The target is a bacterial DUF721 domain-containing protein.

Target sequence: MDKNKPKPIGEILNNVLKKVGVYENFKIQSNWEQIVGKEIASVTDPLLIESGTIEIRVKNTIWKRELDSMSDAIIKEINVFLGKKIVNKIVFKIGLRRRRT

Starting minibinder, 92 residues: MSEEEEEILYIEISPENYERILRIFERYERRYRRRDNRLSIKLLKALEEAFKEEFEKAGGKPTTYVFDVREYRGPSLEGLIELLRELSRVFQ

Folding the sequences together gives this model.
């Protein structure tokens, strides 16, 4: 190997960011209230998008049942915000809200 | 401000420093797990694997990477640039 010719990492970093879906996950997490509205955002958090599925934490079973019936609408709002069809399925998980920093 | 004057980072990965580099990745993973930041964990592990693959392609020989921090166009993920700076400070 050529030790005097450092390899640029920028392309590697960008490829990793794309593979992990960092840009899409970040946009959704940072703009969640804009995407789903204040009421839904107050009882949910987006967790992770992986392979077309987004995990969403929801406050309790009552809200989970209601939001399950709205899944297609929520998926549409997410993809409209992203400008491309990334999400095709939601998984709701009941849990406590976590701090975001 | 003087701590941010390094805009061009050089990261060397070698058999001699590999364990120290892994400990840095482990420290950041513990930080992200404490905050339940699963996206950053996935990024961290994907980055570690990408470096491992590159090191293996080089036959385990020392390999130096260069990164211009000004070229980063991604989101301000917790600690990513700081991680790269720490990796740049690891010497043989």
């Amino acid at each position: 190997m050529d030790k005097n010719k450092p390899k640029p990492i920028g392309e590697i970093l960008n490829n990793v960011l794309k593979k992990v879906g960092v840009y899409e996950n970040f946009k959704i997490q940072s703009n969640w209230e804009q995407i789903v509205g204040k009421e839904i955002a107050s009882v949910t958090d987006p967790l992770l998008i992986e392979s077309g599925t987004i995990e969403i934490r929801v406050k309790n079973t009552i809200w989970k049942r209601e939001l399950d019936s709205m899944s297609d609408a929520i998926i549409k709002e997410i993809n409209v915000f992203l400008g491309k069809k990334i999400v095709n399925k939601i998984v709701f998980k009941i849990g406590l809200r976590r701090r975001r920093t | 401000m003087s701590e941010e004057e390094e805009e061009i980072l050089y990261i060397e990965i070698s058999p001699e420093n590999y364990e120290r580099i892994l400990r840095i990745f482990e420290r950041y993973e513990r930080r992200y797990r404490r905050r339940d930041n699963r996206l950053s964990i996935k990024l961290l592990k994907a980055l570690e694997e990408a470096f491992k693959e590159e090191f293996e392609k080089a036959g385990g020989k020392p390999t130096t990477y260069v990164f211009d921090v000004r070229e980063y166009r991604g989101p301000s993920l917790e600690g990513l640039i700081e991680l790269l700076r720490e990796l740049s400070r690891v010497f043989q």

Every structure and outcome here comes from computed predictions rather than measurements.

The first design makes the substitution E26R in the binder's first helix, and its predicted recognition of the target is about equal to that of the starting design. Neither Glu26 nor the arginine that replaces it keeps up any contact with the target. Reversing a charge is a big chemical change, but here it seems to have no partner to act on. The starting sequence remains the working design.

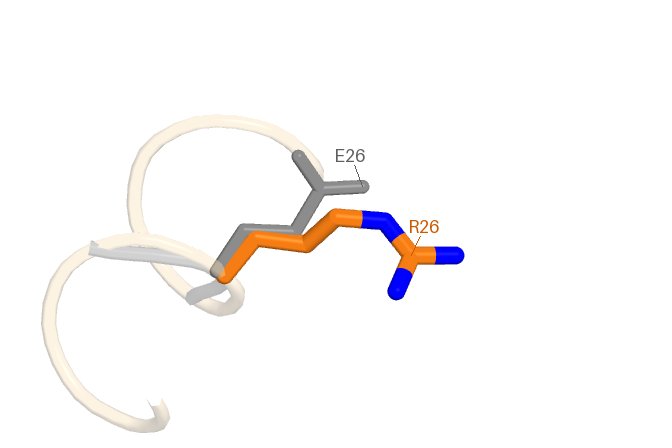
E26R is shown with the old side chain in gray and the new one in orange; target residues are blue in close-ups, though none is near enough to appear here. In every panel, a dashed line is a polar contact in that particular model; the description keeps to bonds found in a majority of the models.

According to the prediction, G74V makes the binder better at holding the target. Position 74 lies in a binder loop, and valine, like glycine, only grazes the target's Tyr23. The differences appear nearby: binder Tyr72 gains a hydrogen bond to target Asn14 and a contact with Leu17, and binder Ser76 meets target Phe26, while binder Pro75 leaves target Val22. Valine allows far fewer backbone shapes than glycine, so it may help by settling the loop into a useful arrangement. G74V joins the working design.

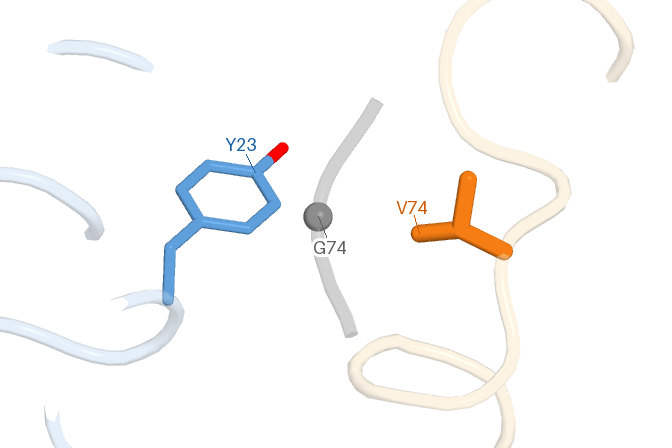
G74V is shown beside target Tyr23, with the old binder laid onto the new pose.

In the L84F variant, the modelled bond with the target is about as strong as in the working design. Leu84, in the binder's third helix, only brushes the target's Ile9 and Leu13, whereas phenylalanine rests against both. The larger hydrophobic side chain evidently fits, but closer contact brings no clear benefit, and leucine stays.

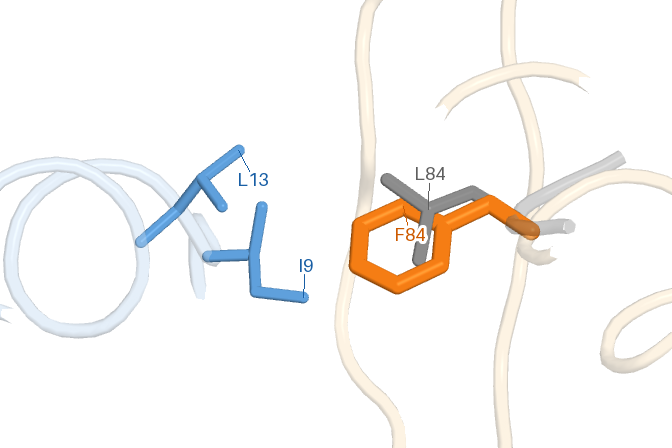
L84F is shown with Ile9 and Leu13 of the target.

Compared with the working design, the binder carrying F51G shows a large loss of predicted affinity. Phe51, in the binder's second helix, lies against the target's Ile9. With glycine there, the binder cannot be placed reliably on the target, so there are no new contacts to interpret. Removing the ring probably leaves a hydrophobic gap, and glycine may also destabilize the helix. Phe51 is kept.

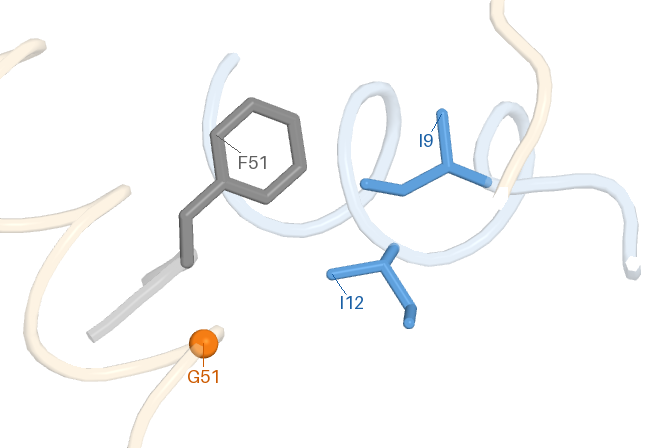
F51G is shown with target residues Ile9 and Ile12.

Per the model, E49D probably does not alter affinity for the target. Glu49, also in the binder's second helix, has just a glancing encounter with the target's Lys19. Aspartate keeps the negative charge but is one carbon shorter and makes no lasting contact. So marginal an interaction seems to cost little when it goes, and the working design is unchanged.

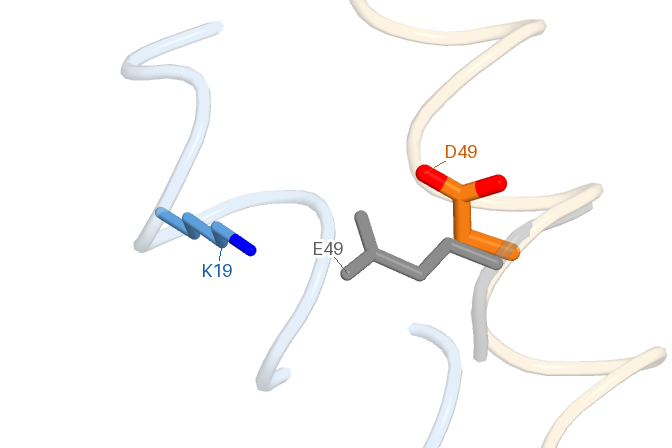
E49D is shown next to the target's Lys19.

With Y72E, predicted recognition of the target is poorer than in the working design. From the binder's loop, Tyr72 leans on the target's Leu13 and Leu17 and hydrogen-bonds to its Asn14. Glutamate merely skims target Gly10 and Asn14. Binder Leu77 also loses target Leu17 and Tyr23, and binder Leu80 loses target Leu13. A charged group is likely a poor replacement for a ring lying across leucines, and the neighbors appear to suffer with it. Tyrosine stays.

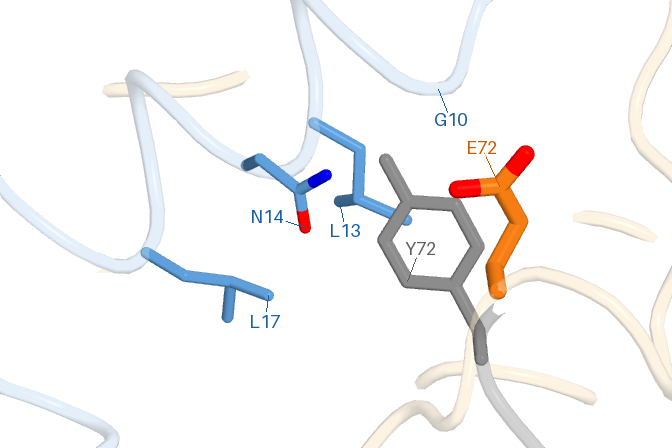
Y72E is shown among target Gly10, Leu13, Asn14 and Leu17.

S76F, in the same loop, is predicted to give the binder a better hold on the target. Ser76 touches only the target's Phe26, while phenylalanine also reaches Val22, Asn25, Gln29 and Leu48. Covering this partly hydrophobic patch is a plausible source of the gain, though contacts shift elsewhere too. Binder Leu43 and Ala46 pick up target Val20 and Val16, respectively, and binder Tyr72 adds a hydrogen bond to the backbone of target Gly10. Among the losses is a salt bridge from binder Arg38 to target Glu55. The working design now carries G74V+S76F.

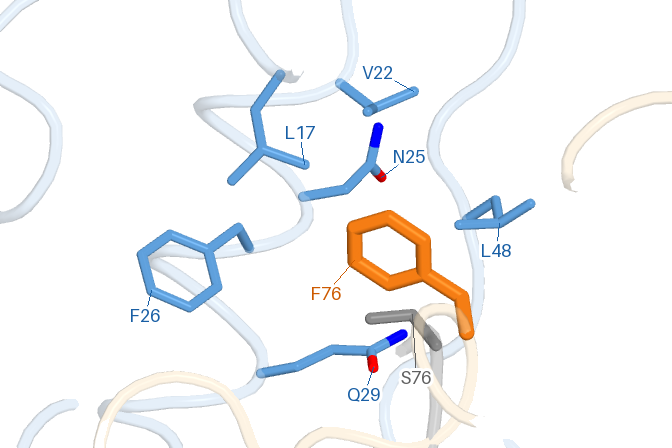
S76F is shown with target Leu17, Val22, Asn25, Phe26, Gln29 and Leu48, with the old binder overlaid on the new pose.

In the Y65S variant, the computed bond with the target is weaker than in the working design. Tyr65 sits on the binder's second strand, between residues that form backbone hydrogen bonds with the target, and its side chain covers the target's Lys7, Ile9 and Ile12. Serine retains only Ile9. New contacts elsewhere, including a salt bridge from binder Glu49 to target Lys19, do not make up the difference. The strand pairing seems to benefit from a broad side chain alongside it, and Tyr65 is retained.

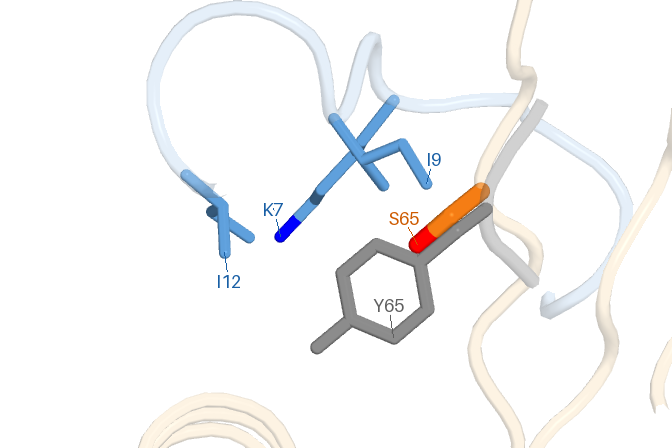
Y65S is shown with the target's Lys7, Ile9 and Ile12.

Against the working design, the binder carrying F76V shows essentially no change in predicted affinity. Valine keeps phenylalanine's contacts with target Val22, Phe26 and Gln29, gives up Asn25 and Leu48, and adds a backbone hydrogen bond to Gln29. Small gains and losses appear elsewhere as well. This suggests that the position does not require an aromatic ring, since a smaller hydrophobic residue does about as well. The substitution is not adopted.

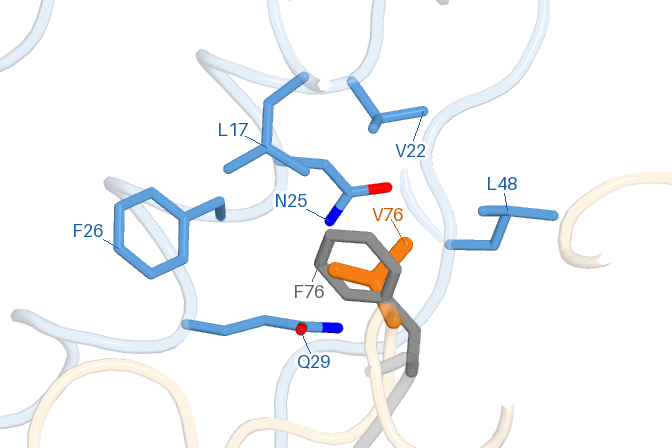
F76V is shown facing target Leu17, Val22, Asn25, Phe26, Gln29 and Leu48.

Per the model, F76L boosts affinity for the target. Leucine nestles against the target's Val22, Asn25 and Phe26 and makes a backbone hydrogen bond to Gln29. Target Leu48 loses contact with both this position and binder Leu39, so it appears dispensable. Leucine combines the Asn25 contact seen with phenylalanine and the hydrogen bond seen with valine, which may explain why its intermediate size suits the patch. The working design becomes G74V+S76L relative to the start.

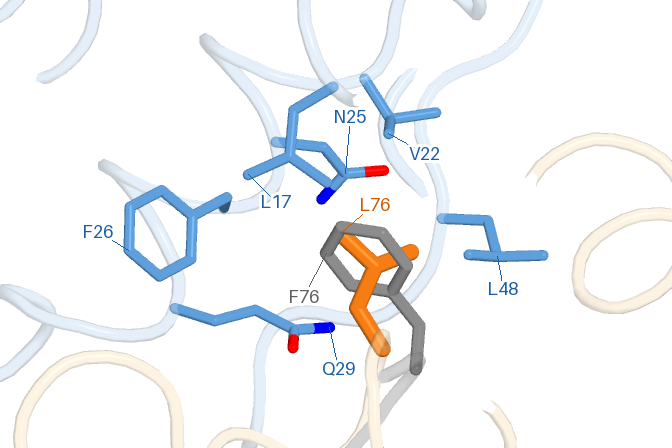
F76L is shown with Leu17, Val22, Asn25, Phe26, Gln29 and Leu48 of the target.

In the D36G variant, predicted recognition of the target matches that of the working design. Asp36, in a binder loop ahead of the second helix, forms a salt bridge with target Arg98 in the starting complex, but has no stable partner on the target in the working design. Glycine finds none either. With apparently nothing at stake for the interface, Asp36 stays.

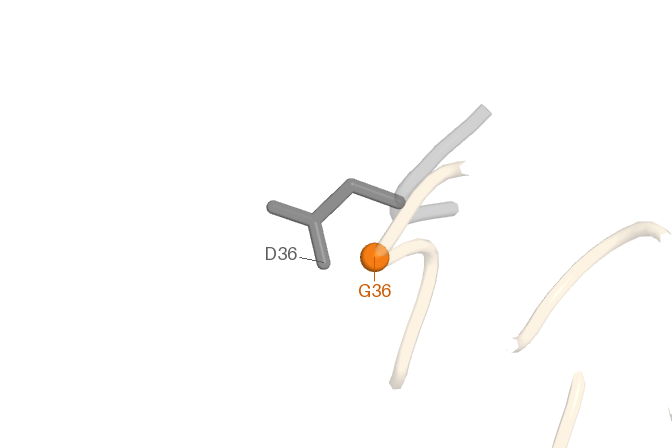
D36G is shown with no target residue close enough to draw.

According to the prediction, P62T leaves the binder no better or worse at holding the target. Pro62 lies in the loop leading into the binder's second strand, and neither it nor threonine engages the target consistently. Proline's rigidity does not seem necessary for positioning that strand. The working design stays as it is.

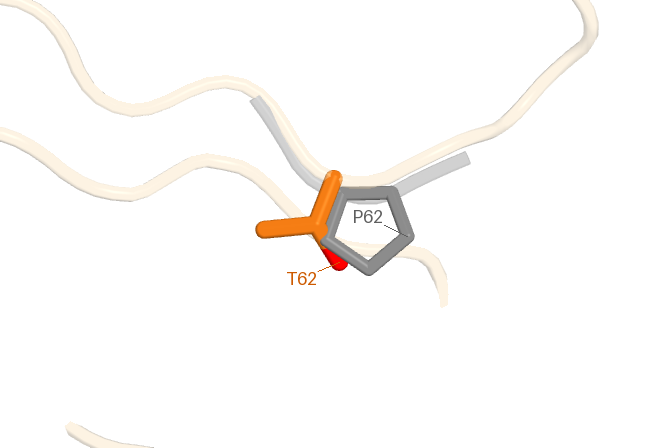
P62T is shown in close-up, with no target residue in range.

With L77I, the bond with the target is expected to be about as strong as in the working design. The binder's loop residue Leu77 touches target Leu17 and Phe26. Isoleucine keeps only Phe26, and binder Tyr65 slips away from target Ile9. The two side chains have the same size and similar hydrophobicity, which probably makes the different branching tolerable. Leucine is kept.

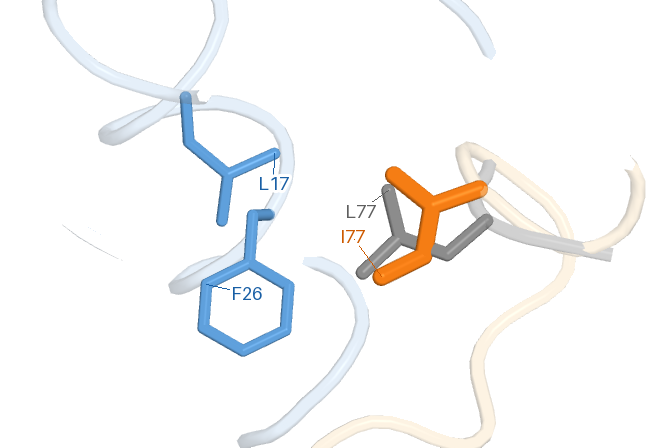
L77I is shown beside target Leu17 and Phe26.

In comparison to the working design, the binder carrying L84Q shows a steep drop in predicted affinity. By now Leu84 sits against the target's Leu13, whereas glutamine hardly reaches either Leu13 or Ile9. The salt bridge between binder Glu54 and target Lys7 also disappears, although binder Leu39 regains target Leu48. Since phenylalanine was tolerated here, the likely problem is polarity: an amide in hydrophobic surroundings has few ways to satisfy its hydrogen bonds. The substitution is dropped.

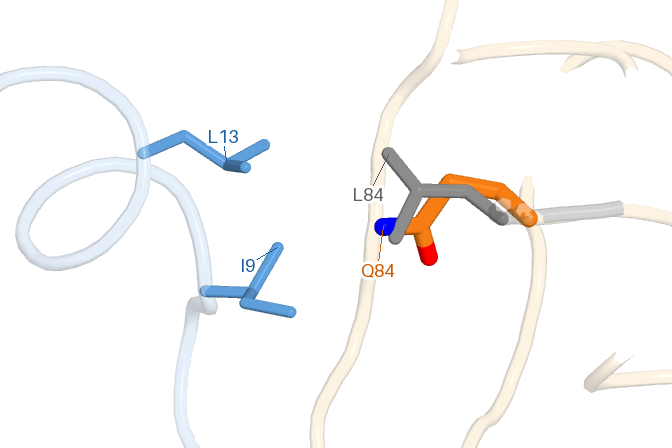
L84Q is shown with target Ile9 and Leu13, with the old binder laid onto the new pose.

The model suggests that E54Q does not alter affinity for the target. Glu54, in the binder's second helix, forms a salt bridge with target Lys7 and lies against target Ile12. Glutamine has nearly the same shape without the charge, so it keeps the Ile12 contact and loses the bridge. That ion pair seems to contribute little, which makes its loss an unlikely explanation for the L84Q result. Glu54 remains.

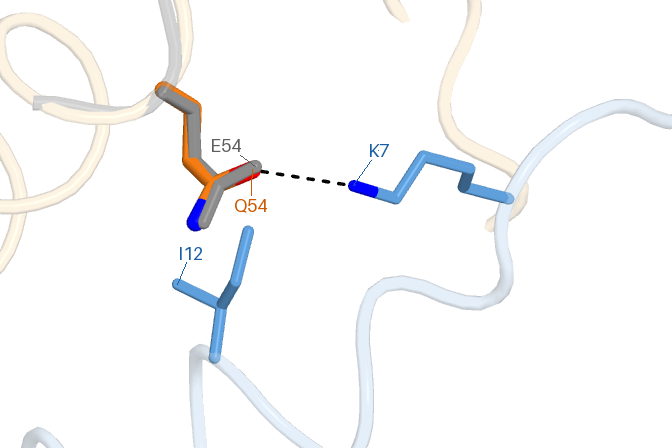
E54Q is shown with the target's Lys7 and Ile12.

In the L77Y variant, predicted recognition of the target is far poorer than in the working design. Tyrosine keeps leucine's contact with target Leu17 but loses Phe26. Contacts along the binder's second helix change too: Leu43 and Ala46 come away from target Val20 and Val16, and binder Arg38 regains target Glu55 while approaching the like-charged Lys93. Given that isoleucine was tolerated, the longer, polar-tipped ring probably fits badly and shifts how the binder sits. Leu77 stays.

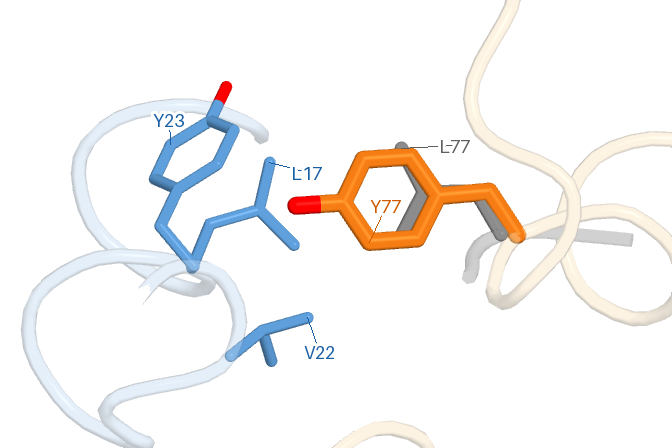
L77Y is shown with target Leu17, Val22 and Tyr23, with the old binder overlaid on the new pose.

Y72I is predicted to make the binder much worse at holding the target. In the working design, Tyr72 contacts target Gly10, Leu13, Asn14, Leu17 and Phe26, with hydrogen bonds to Asn14 and the Gly10 backbone. Isoleucine manages only a faint touch on Leu13, and the binder's second helix again loses contacts with target Val16 and Val20. Neither glutamate's polarity nor isoleucine's hydrophobicity is enough, so the site seems to favor tyrosine's combination of a flat ring, long reach and hydrogen bonding. Tyr72 is kept.

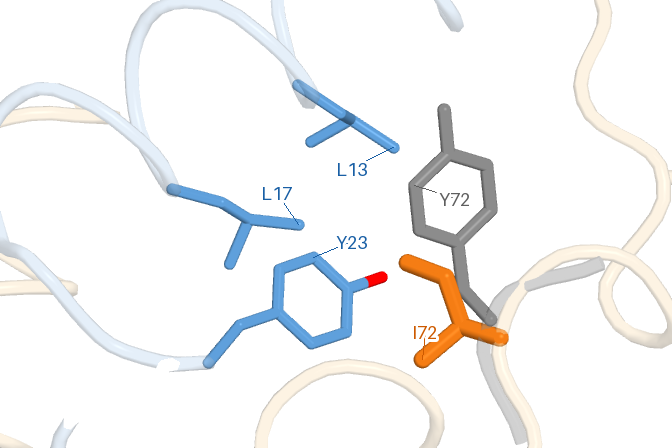
Y72I is shown with target Leu13, Leu17 and Tyr23, with the old binder laid onto the new pose.

In the L76A variant, the modelled bond with the target is much weaker than in the working design. Alanine preserves the backbone hydrogen bond to target Gln29 but loses leucine's contacts with target Val22, Asn25 and Phe26. The hydrogen bond alone is evidently insufficient, which points to side-chain coverage as this position's main contribution. Leu76 stays.

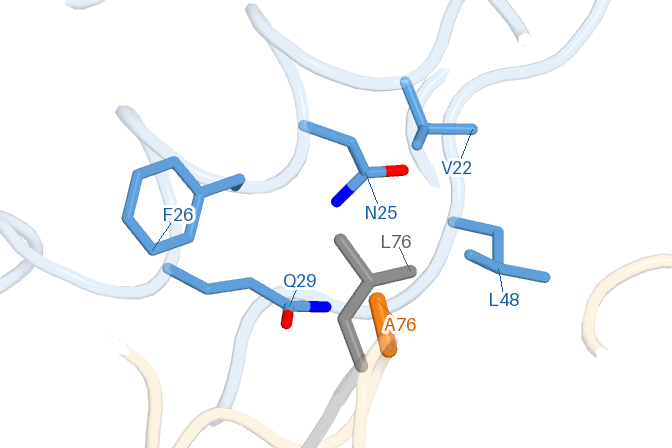
L76A is shown with target Val22, Asn25, Phe26, Gln29 and Leu48.

The best design overall carries G74V+S76L. Its interface is modelled with confidence, and it is predicted to bind far better than the starting design.

Final sequence: MSEEEEEILYIEISPENYERILRIFERYERRYRRRDNRLSIKLLKALEEAFKEEFEKAGGKPTTYVFDVREYRVPLLEGLIELLRELSRVFQ

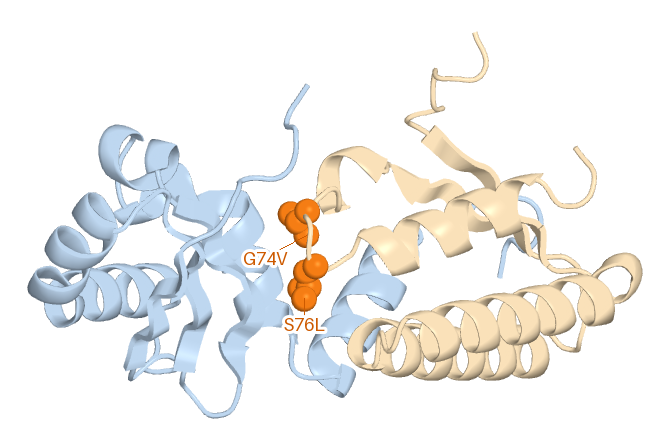
The final complex is shown with the target in pale blue, the binder in pale orange and the side chains that differ from the start as orange spheres.

For this target, the predictions favor a binder that pairs a strand with the target's backbone at Lys7 and Ile9 and covers the hydrophobic helical surfaces from Ile9 to Phe26. Binder Thr64 and Val66 supply the pairing, with the aromatic Tyr65 and Phe51 alongside. Binder position 84 needs a hydrophobic side chain near target Leu13, and either leucine or phenylalanine serves.

Both predicted gains over the starting sequence lie in one binder loop. There the model favors tyrosine at 72, valine over glycine at 74, a substantial hydrophobic residue at 76, with leucine the best of those tried, and leucine or isoleucine at 77. The substitutions tried at binder positions 26, 36, 49, 54 and 62 make little difference, even when they remove a salt bridge. What the predictions discourage is cutting back to a very small side chain at 51, 65 or 76, putting a polar residue at 84, placing a bulky tyrosine at 77, or giving up the tyrosine at 72.